An antibody Fv against CbpM

A glutamate stood on a helix in the middle of this site on CbpM, a chaperone modulatory protein from Gammaproteobacteria, ringed by side chains of the starting antibody Fv. Every structure and change in binding described here came from prediction, not measurement.

Target: MMSTLVRITVSEFCEQEGLSRRTVAELVECDVARPLNEGSAADWQFDATGVHWMKRAIRLQRDFELDWVTVATMIDLLRQRERLLKENQNLRRQLGRFLKSEEH

Starting binder: VH: QVQLQQSGAEVKKPGESLKISCKGSGYIFIKYRIGWVRQMPGKGLEWMGIIKPRNSDTRYSPSFQGQVTISADKSISTAYMQWSSLKASDTAMYYCARVQSSVVGDEEPTYVYTLAIWGQGTMVTVSS VL: DIQMTQSPSTLSASVGDRVTITCRASQSDPYSFAWYQQKPGKAPKLLIYQASTLQSGVPSRFSGSESGTEFTLTISSLQPDDFATYYCQQFPNYLLTFGQGTKLEIK

Binder residues carry HC or LC for heavy or light chain, numbered sequentially along each; unprefixed residues are the target's. That glutamate, Glu29, met HC Arg33, Ser101, Tyr111 and Tyr113. CDR-H3 lay along its helix, CDR-H2 faced Asp31, and CDR-H1 reached Val69.

The first variant was HC p.Arg54Asn + p.Val103Leu + p.Glu107Asp + p.Tyr111Phe. HC Arg54 had salt-bridged Asp31 and Asp76, HC Val103 lay against Arg22, Ala25 and Glu26, and HC Glu107 grazed Arg21. HC Tyr111 touched Glu29 and Trp44 and hydrogen-bonded the Ala25 backbone. With these swaps, affinity was predicted to decrease. HC Asn54 kept only a hydrogen bond to Asp76, and both HC Leu103 and HC Phe111 lost bonds to the helix backbone, so weaker polar anchoring was a likely cause.

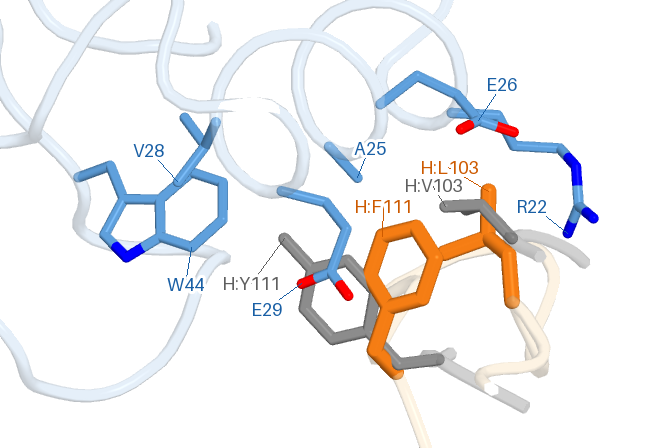
HC p.Tyr111Phe + p.Val103Leu by Arg22, Ala25, Glu29 and Trp44, with old side chains gray, new ones orange and target residues blue. In every panel, a dashed line is a polar contact in that particular model; the text counts only contacts that most of the models share.

HC p.Lys31Ser + p.Arg54Gln + p.Ser101Asp + p.Val103Phe altered the HC Lys31 bridge to Asp67, the HC Arg54 bridges, the HC Ser101 hydrogen bond to Glu29 and the helix contact of HC Val103. This sequence bound far more loosely in the prediction. It could not be placed reliably; removing positive charges while setting a carboxylate beside Glu29 plausibly caused repulsion.

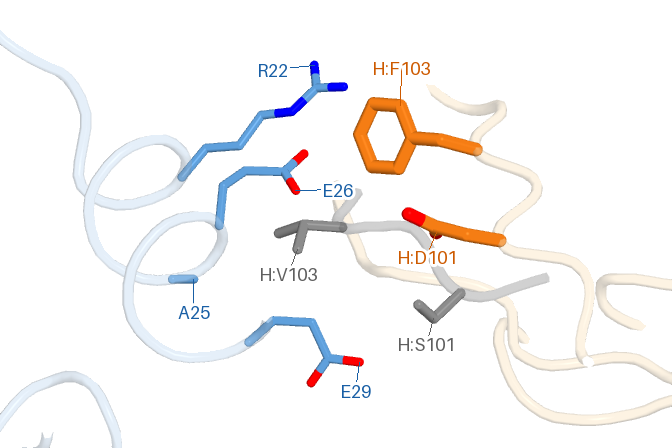
HC p.Val103Phe + p.Ser101Asp, overlaid on the earlier pose, by Arg22, Glu26 and Glu29.

HC p.Ser101Ile + p.Asp106Val + p.Tyr111Trp replaced two partners of Glu29, along with HC Asp106, whose backbone bonded to those of Arg21 and Arg22. What came of it was a large decline in predicted binding. No dependable complex emerged, perhaps because bulkier side chains crowded Glu29.

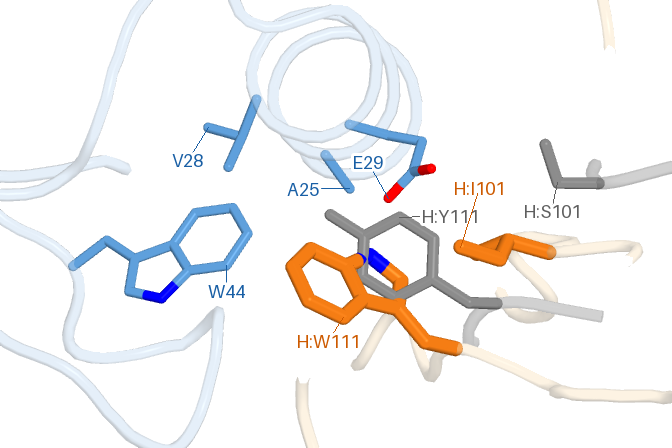
HC p.Tyr111Trp + p.Ser101Ile by Ala25, Glu29 and Trp44.

Next examined was HC p.Asn55Arg + p.Asp106Asn + LC p.Tyr31Asp. HC Asn55 had hydrogen-bonded Asp31, HC Asp106 held the start of the helix, and LC Tyr31 made no lasting contact. Predicted binding was enhanced, and all three swaps were carried forward. HC Arg55 salt-bridged Asp31 and leaned on Arg34 despite their like charges, HC Asn106 kept the backbone bonds, and HC Lys31 moved from Asp67 to Asp76 and the Ala72 backbone. Added positive charge near Asp31 may have helped, though no swap was tested alone.

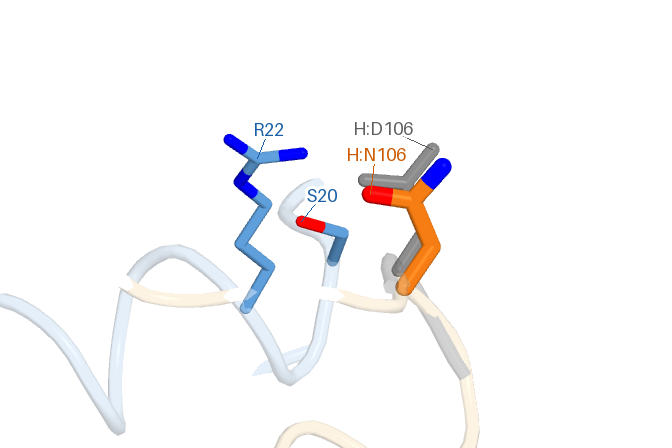
HC p.Asp106Asn by Ser20 and Arg22.

The HC p.Ile28Leu + p.Arg55Leu + p.Asn106Lys + p.Tyr111His variant changed residues touching Thr73, Asp31, Arg22 and Glu29, respectively. It was modelled to bind far less tightly than the best design so far. Its placement was uncertain, but leucine could not pair with Asp31, and lysine may have been repelled by Arg21 and Arg22.

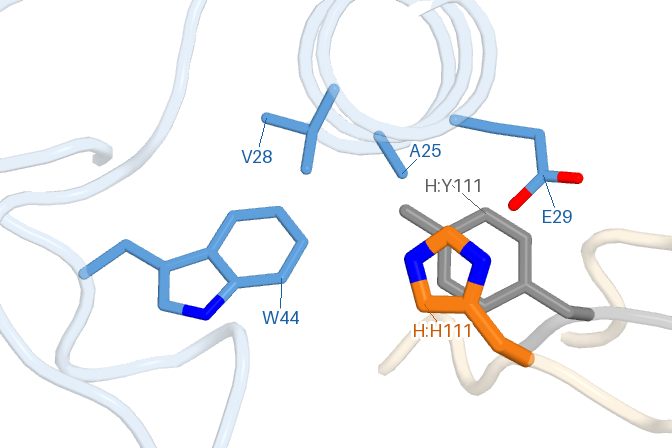
HC p.Tyr111His by Ala25, Glu29 and Trp44.

In HC p.Tyr32Ala + p.Val103Leu + p.Gly105Asp + p.Tyr111Leu, the first and third positions had only brushed Val69 and Arg22, while the others rested on the helix around Ala25. Affinity was expected to fall sharply. No trustworthy pose was found; losing the ring by Trp44 and a flexible glycine may have unsettled CDR-H3.

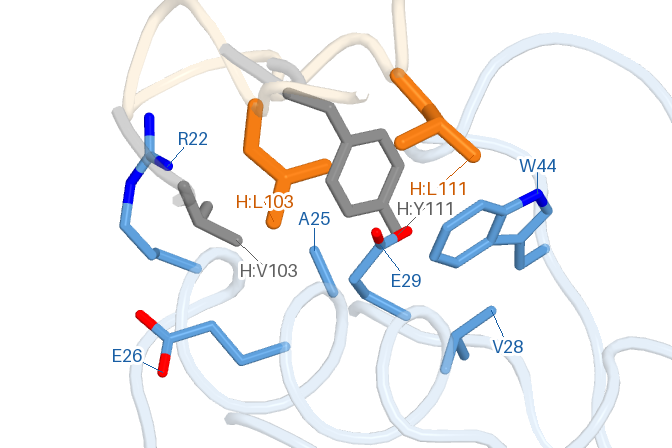
HC p.Val103Leu + p.Tyr111Leu by Arg22, Ala25, Glu29 and Trp44.

HC p.Arg33Gly + p.Arg55Asn + p.Asn106Ile replaced the arginines bridging Glu29 and Asp31, and the asparagine beside Ser20. The sequence bound more loosely in the model. HC Gly33 made no lasting contact, HC Asn55 returned to a hydrogen bond with Asp31, and HC Ile106 held only the Arg22 backbone. Lost charge pairing was the likeliest reason.

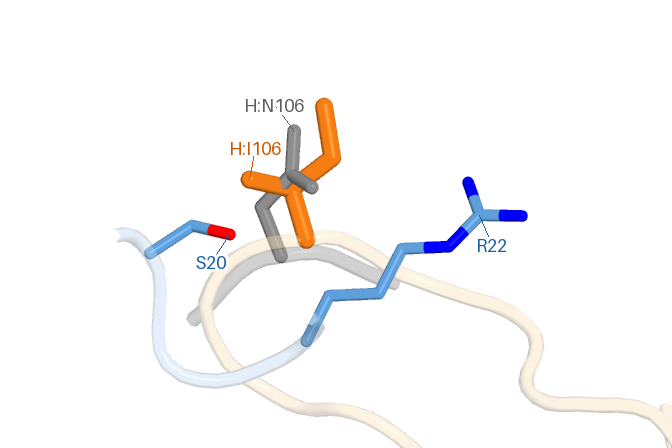
HC p.Asn106Ile by Ser20 and Arg22.

HC p.Arg33Ile + p.Arg54Asn + p.Arg55Glu exchanged the arginines facing Glu29, Asp31 and Asp76. Introducing it brought a steep decline in computed binding. The model settled on no clear arrangement, probably because those acids lost their partners and faced a new glutamate.

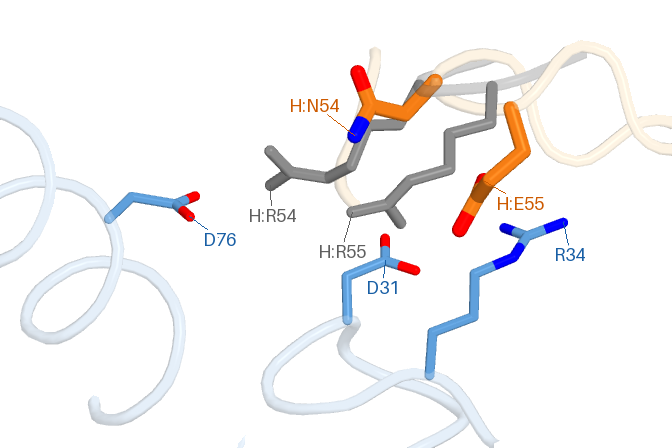
HC p.Arg54Asn + p.Arg55Glu, overlaid on the earlier pose, by Asp31, Arg34 and Asp76.

Then came HC p.Lys31Tyr + p.Asp57Glu + p.Asn106Asp + p.Tyr111Phe. HC Lys31 had touched Ala72, Thr73 and Asp76, HC Asp57 bridged Arg34, and the other two lay along the Glu29 helix. Predicted binding was essentially unaffected, and the swaps were not kept. HC Tyr31 covered Val69, Ala72 and Thr73 and hydrogen-bonded Asp76, while HC Glu57 still reached Arg34. HC Phe111 kept its packing without the hydrogen bond, and HC Asp106 only skimmed the helix, so gains and losses may have cancelled.

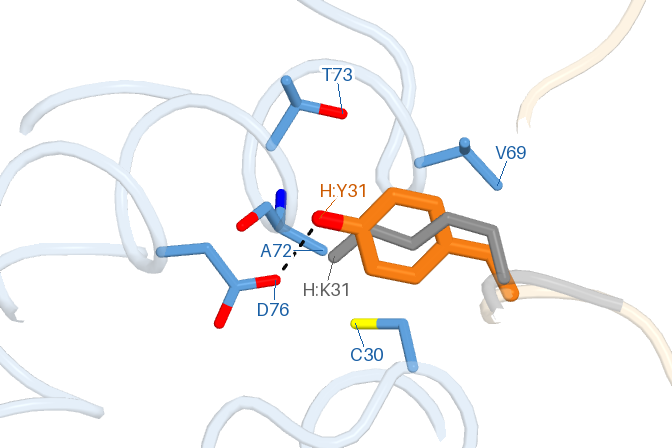
HC p.Lys31Tyr by Val69, Ala72, Thr73 and Asp76.

The HC p.Val103Thr + p.Gly105Val + p.Asn106Ile + p.Tyr111Gln variant reworked CDR-H3 where it met the helix from Arg21 to Glu29. It was predicted to bind much less tightly than the best design so far. With no credible pose, the cause stayed open, though polar side chains may have suited the surface around Ala25 poorly.

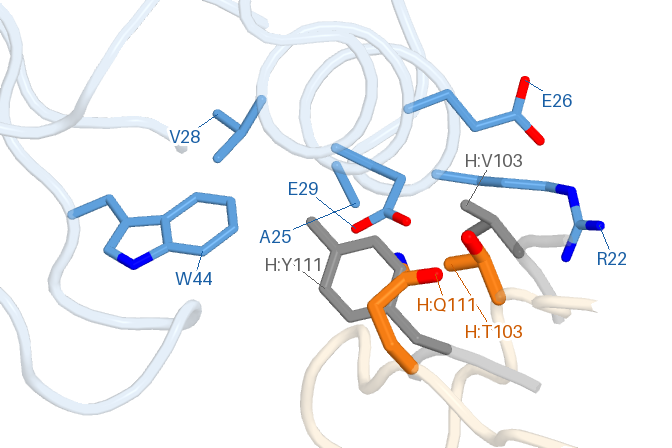
HC p.Val103Thr + p.Tyr111Gln by Arg22, Ala25, Glu29 and Trp44.

HC p.Asp57Tyr + p.Tyr111Phe + LC p.Phe91Leu changed the partner of Arg34, the ring bonded to Ala25 and a residue without lasting target contact. Affinity was expected to decrease. The pose shifted: HC Tyr57 lay against Asp31 and Arg34 with no salt bridge, and HC Lys31 let go of Asp76. HC Phe111 had appeared in a neutral variant, so the lost bridges seemed likelier causes.

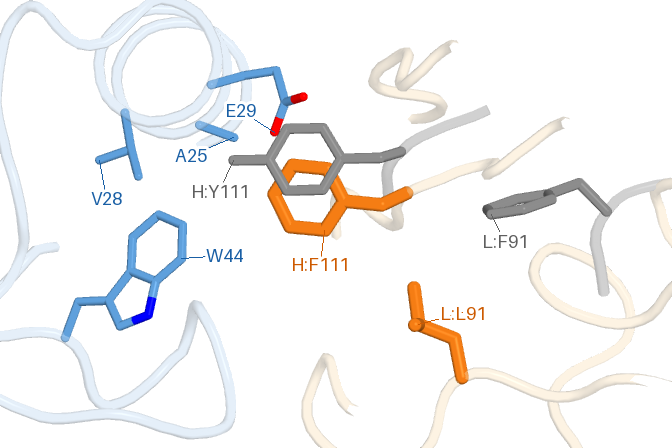
HC p.Tyr111Phe + LC p.Phe91Leu, with target residues Ala25, Glu29 and Trp44.

HC p.Ile28Thr + p.Ile30Gln + p.Arg33Gly altered CDR-H1 residues that had rested on Thr73, grazed Asp31 and bridged Glu29. This sequence bound far more loosely by prediction. HC Thr28 and HC Gly33 held nothing consistently, HC Gln30 just reached Thr73, and HC Lys31 lost Asp76. Losing the Glu29 bridge again probably contributed, compounded by a looser hold around Thr73.

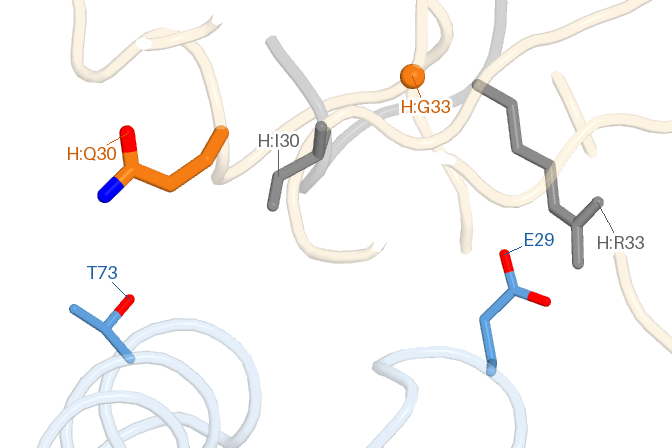
HC p.Arg33Gly + p.Ile30Gln by Glu29 and Thr73.

HC p.Arg55Ser + p.Val103Asp + p.Gly105Asn + p.Pro109Ala changed a partner of Asp31 and three residues near Arg22, including the proline lying on Arg21, Arg22 and Ala25. The result was a large drop in modelled binding. No convincing complex formed; aspartate beside Glu26 and a less rigid loop were possible reasons.

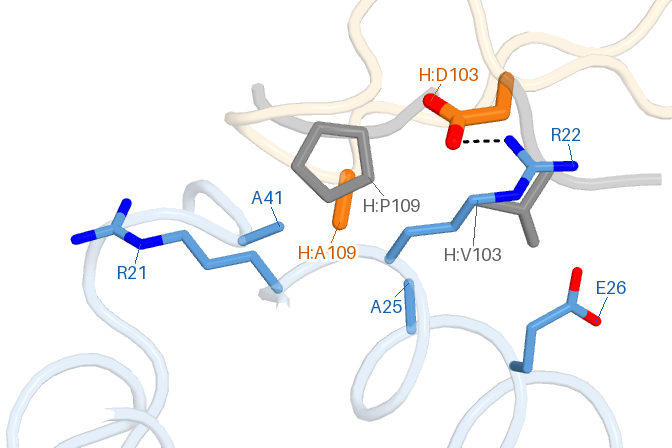
HC p.Pro109Ala + p.Val103Asp by Arg21, Arg22, Ala25 and Glu26.

Under examination next was HC p.Lys31Leu + p.Arg54Tyr + p.Val103Trp + p.Tyr111Leu, replacing both basic partners of Asp76 and two residues against Ala25. Predicted binding was greatly diminished. The binder found no reliable position, perhaps because Asp76 lost its countercharges and tryptophan overfilled the valine's space.

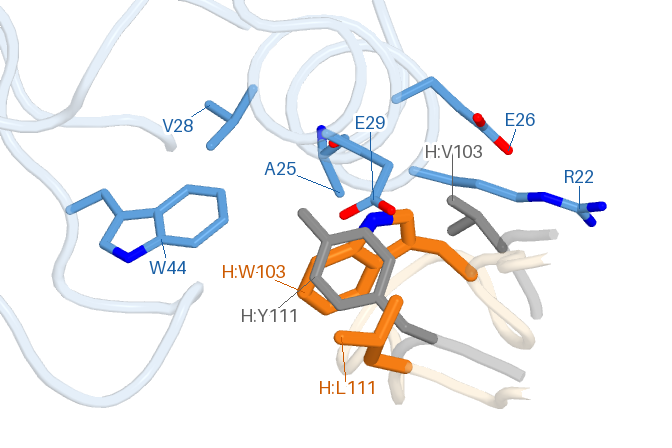
HC p.Val103Trp + p.Tyr111Leu by Arg22, Ala25, Glu26 and Trp44.

The HC p.Arg33Tyr + p.Arg55Ile + p.Asp57Glu + p.Glu107Tyr variant altered the bridges to Glu29, Asp31 and Arg34 and a faint contact with Arg21. It was computed to bind far less tightly than the best design so far, and its pose was unresolved. HC Glu57 had earlier kept its bridge, which cast suspicion on the missing arginines.

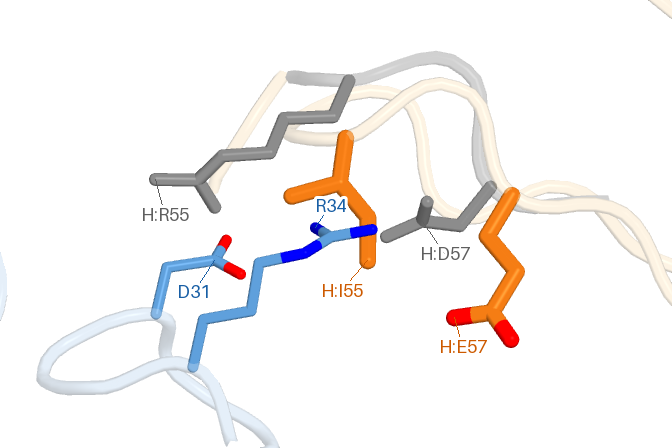
HC p.Arg55Ile + p.Asp57Glu, overlaid on the earlier pose, by Asp31 and Arg34.

HC p.Arg33His + p.Arg55His + p.Asp57Gln + p.Val103Glu changed those same bridging residues and the valine by Glu26. Affinity was predicted to fall steeply, and no firm placement emerged. Histidine, shorter and mostly uncharged, was probably a poor substitute for arginine, and glutamate may have repelled Glu26.

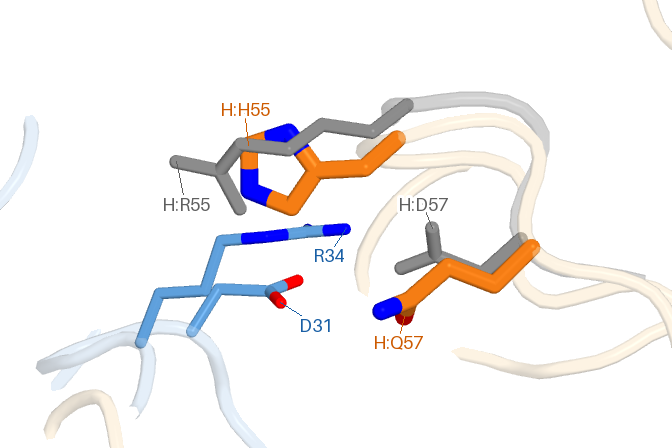
HC p.Arg55His + p.Asp57Gln, overlaid on the earlier pose, by Asp31 and Arg34.

HC p.Ile28Pro + p.Lys31Tyr + p.Asn106Asp + p.Glu107Asp changed two residues against Thr73 and two near Arg21. This sequence bound more tightly in the prediction and became the best design so far. HC Pro28 settled on Val69, and HC Tyr31 spread across Val69, Ala72, Thr73 and Asp76, hydrogen-bonding the last. HC Asp106 kept the backbone bonds and salt-bridged Arg22, and HC Asp107 made a backbone hydrogen bond with Arg21. HC Arg55 traded its Asp31 bridge for a bond to that residue's backbone. Better fit at both ends of the site probably helped, but HC Tyr31 and Asp106 had also featured in the neutral variant, so credit belonged to the combination.

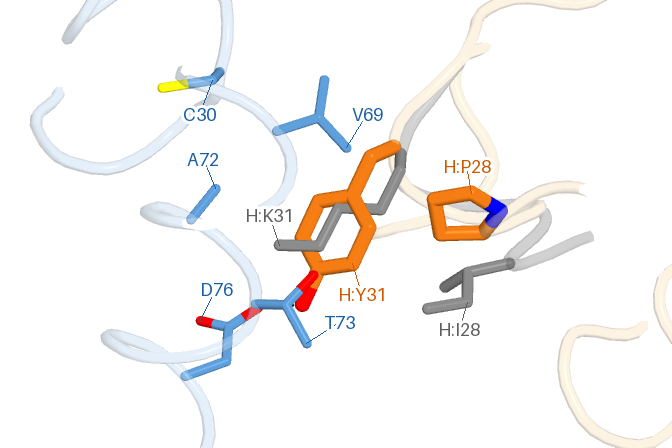
HC p.Lys31Tyr + p.Ile28Pro by Val69, Ala72, Thr73 and Asp76.

HC p.Val103Leu + p.Val104Ala + p.Gly105Ser + p.Tyr111Phe replaced the valine and tyrosine against Ala25 and two residues brushing Arg22. Introducing it gave a decline in predicted binding. HC Ala104 gained a backbone bond with Arg22, but HC Leu103 touched only Arg22, HC Phe111 lost Trp44 and the Ala25 bond, and HC Asp106 lost its backbone bonds. The loop apparently sat less snugly on the helix.

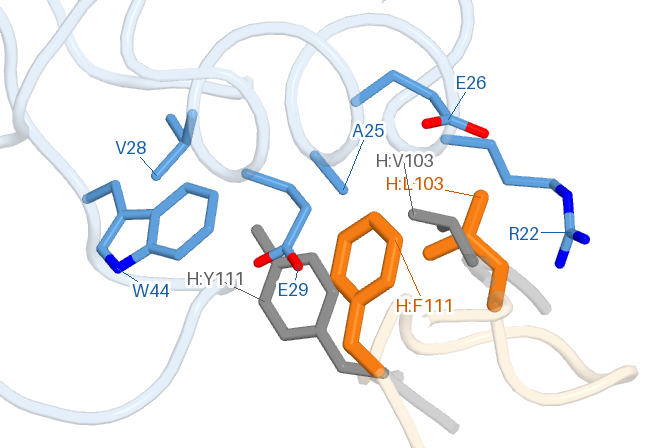
HC p.Tyr111Phe + p.Val103Leu by Arg22, Ala25, Glu29 and Trp44.

The best design overall differed from the start by HC p.Ile28Pro + p.Lys31Tyr + p.Asn55Arg + p.Glu107Asp + LC p.Tyr31Asp. It was predicted to bind far better, with moderate confidence in its interface.

Final binder: VH: QVQLQQSGAEVKKPGESLKISCKGSGYPFIYYRIGWVRQMPGKGLEWMGIIKPRRSDTRYSPSFQGQVTISADKSISTAYMQWSSLKASDTAMYYCARVQSSVVGDDEPTYVYTLAIWGQGTMVTVSS VL: DIQMTQSPSTLSASVGDRVTITCRASQSDPDSFAWYQQKPGKAPKLLIYQASTLQSGVPSRFSGSESGTEFTLTISSLQPDDFATYYCQQFPNYLLTFGQGTKLEIK

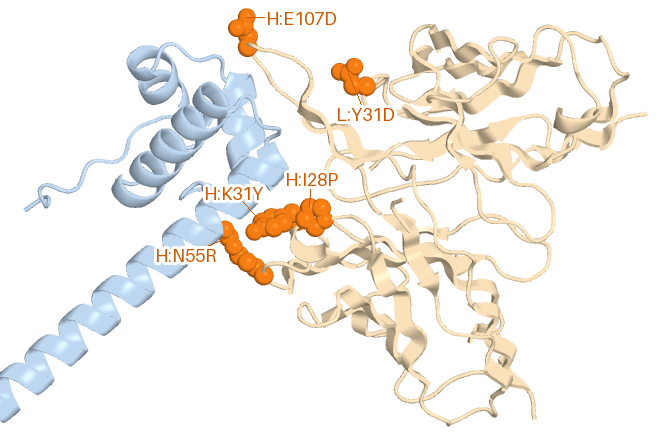
The whole final complex, target pale blue and binder pale orange, with side chains that differ from the start as orange spheres.

The predictions favored a heavy-chain interface with positive charge toward the target's acids: HC Arg33 at Glu29, supported by hydrogen bonds from HC Ser101 and Tyr113, and HC Lys52, Arg54 and Arg55 around Asp31 and Asp76. Acidic side chains suited HC 57, facing Arg34, and HC 106, facing Arg22. The helix around Ala25 was best served by compact HC Val103 and Pro109 and an aromatic ring at HC 111, preferably tyrosine, while HC Pro28 and Tyr31 covered the Val69 patch. Although swaps were only tested in groups, the predictions argued against removing the arginines, placing acids near Glu26, Glu29 or Asp31, enlarging HC Val103, or replacing HC Gly105.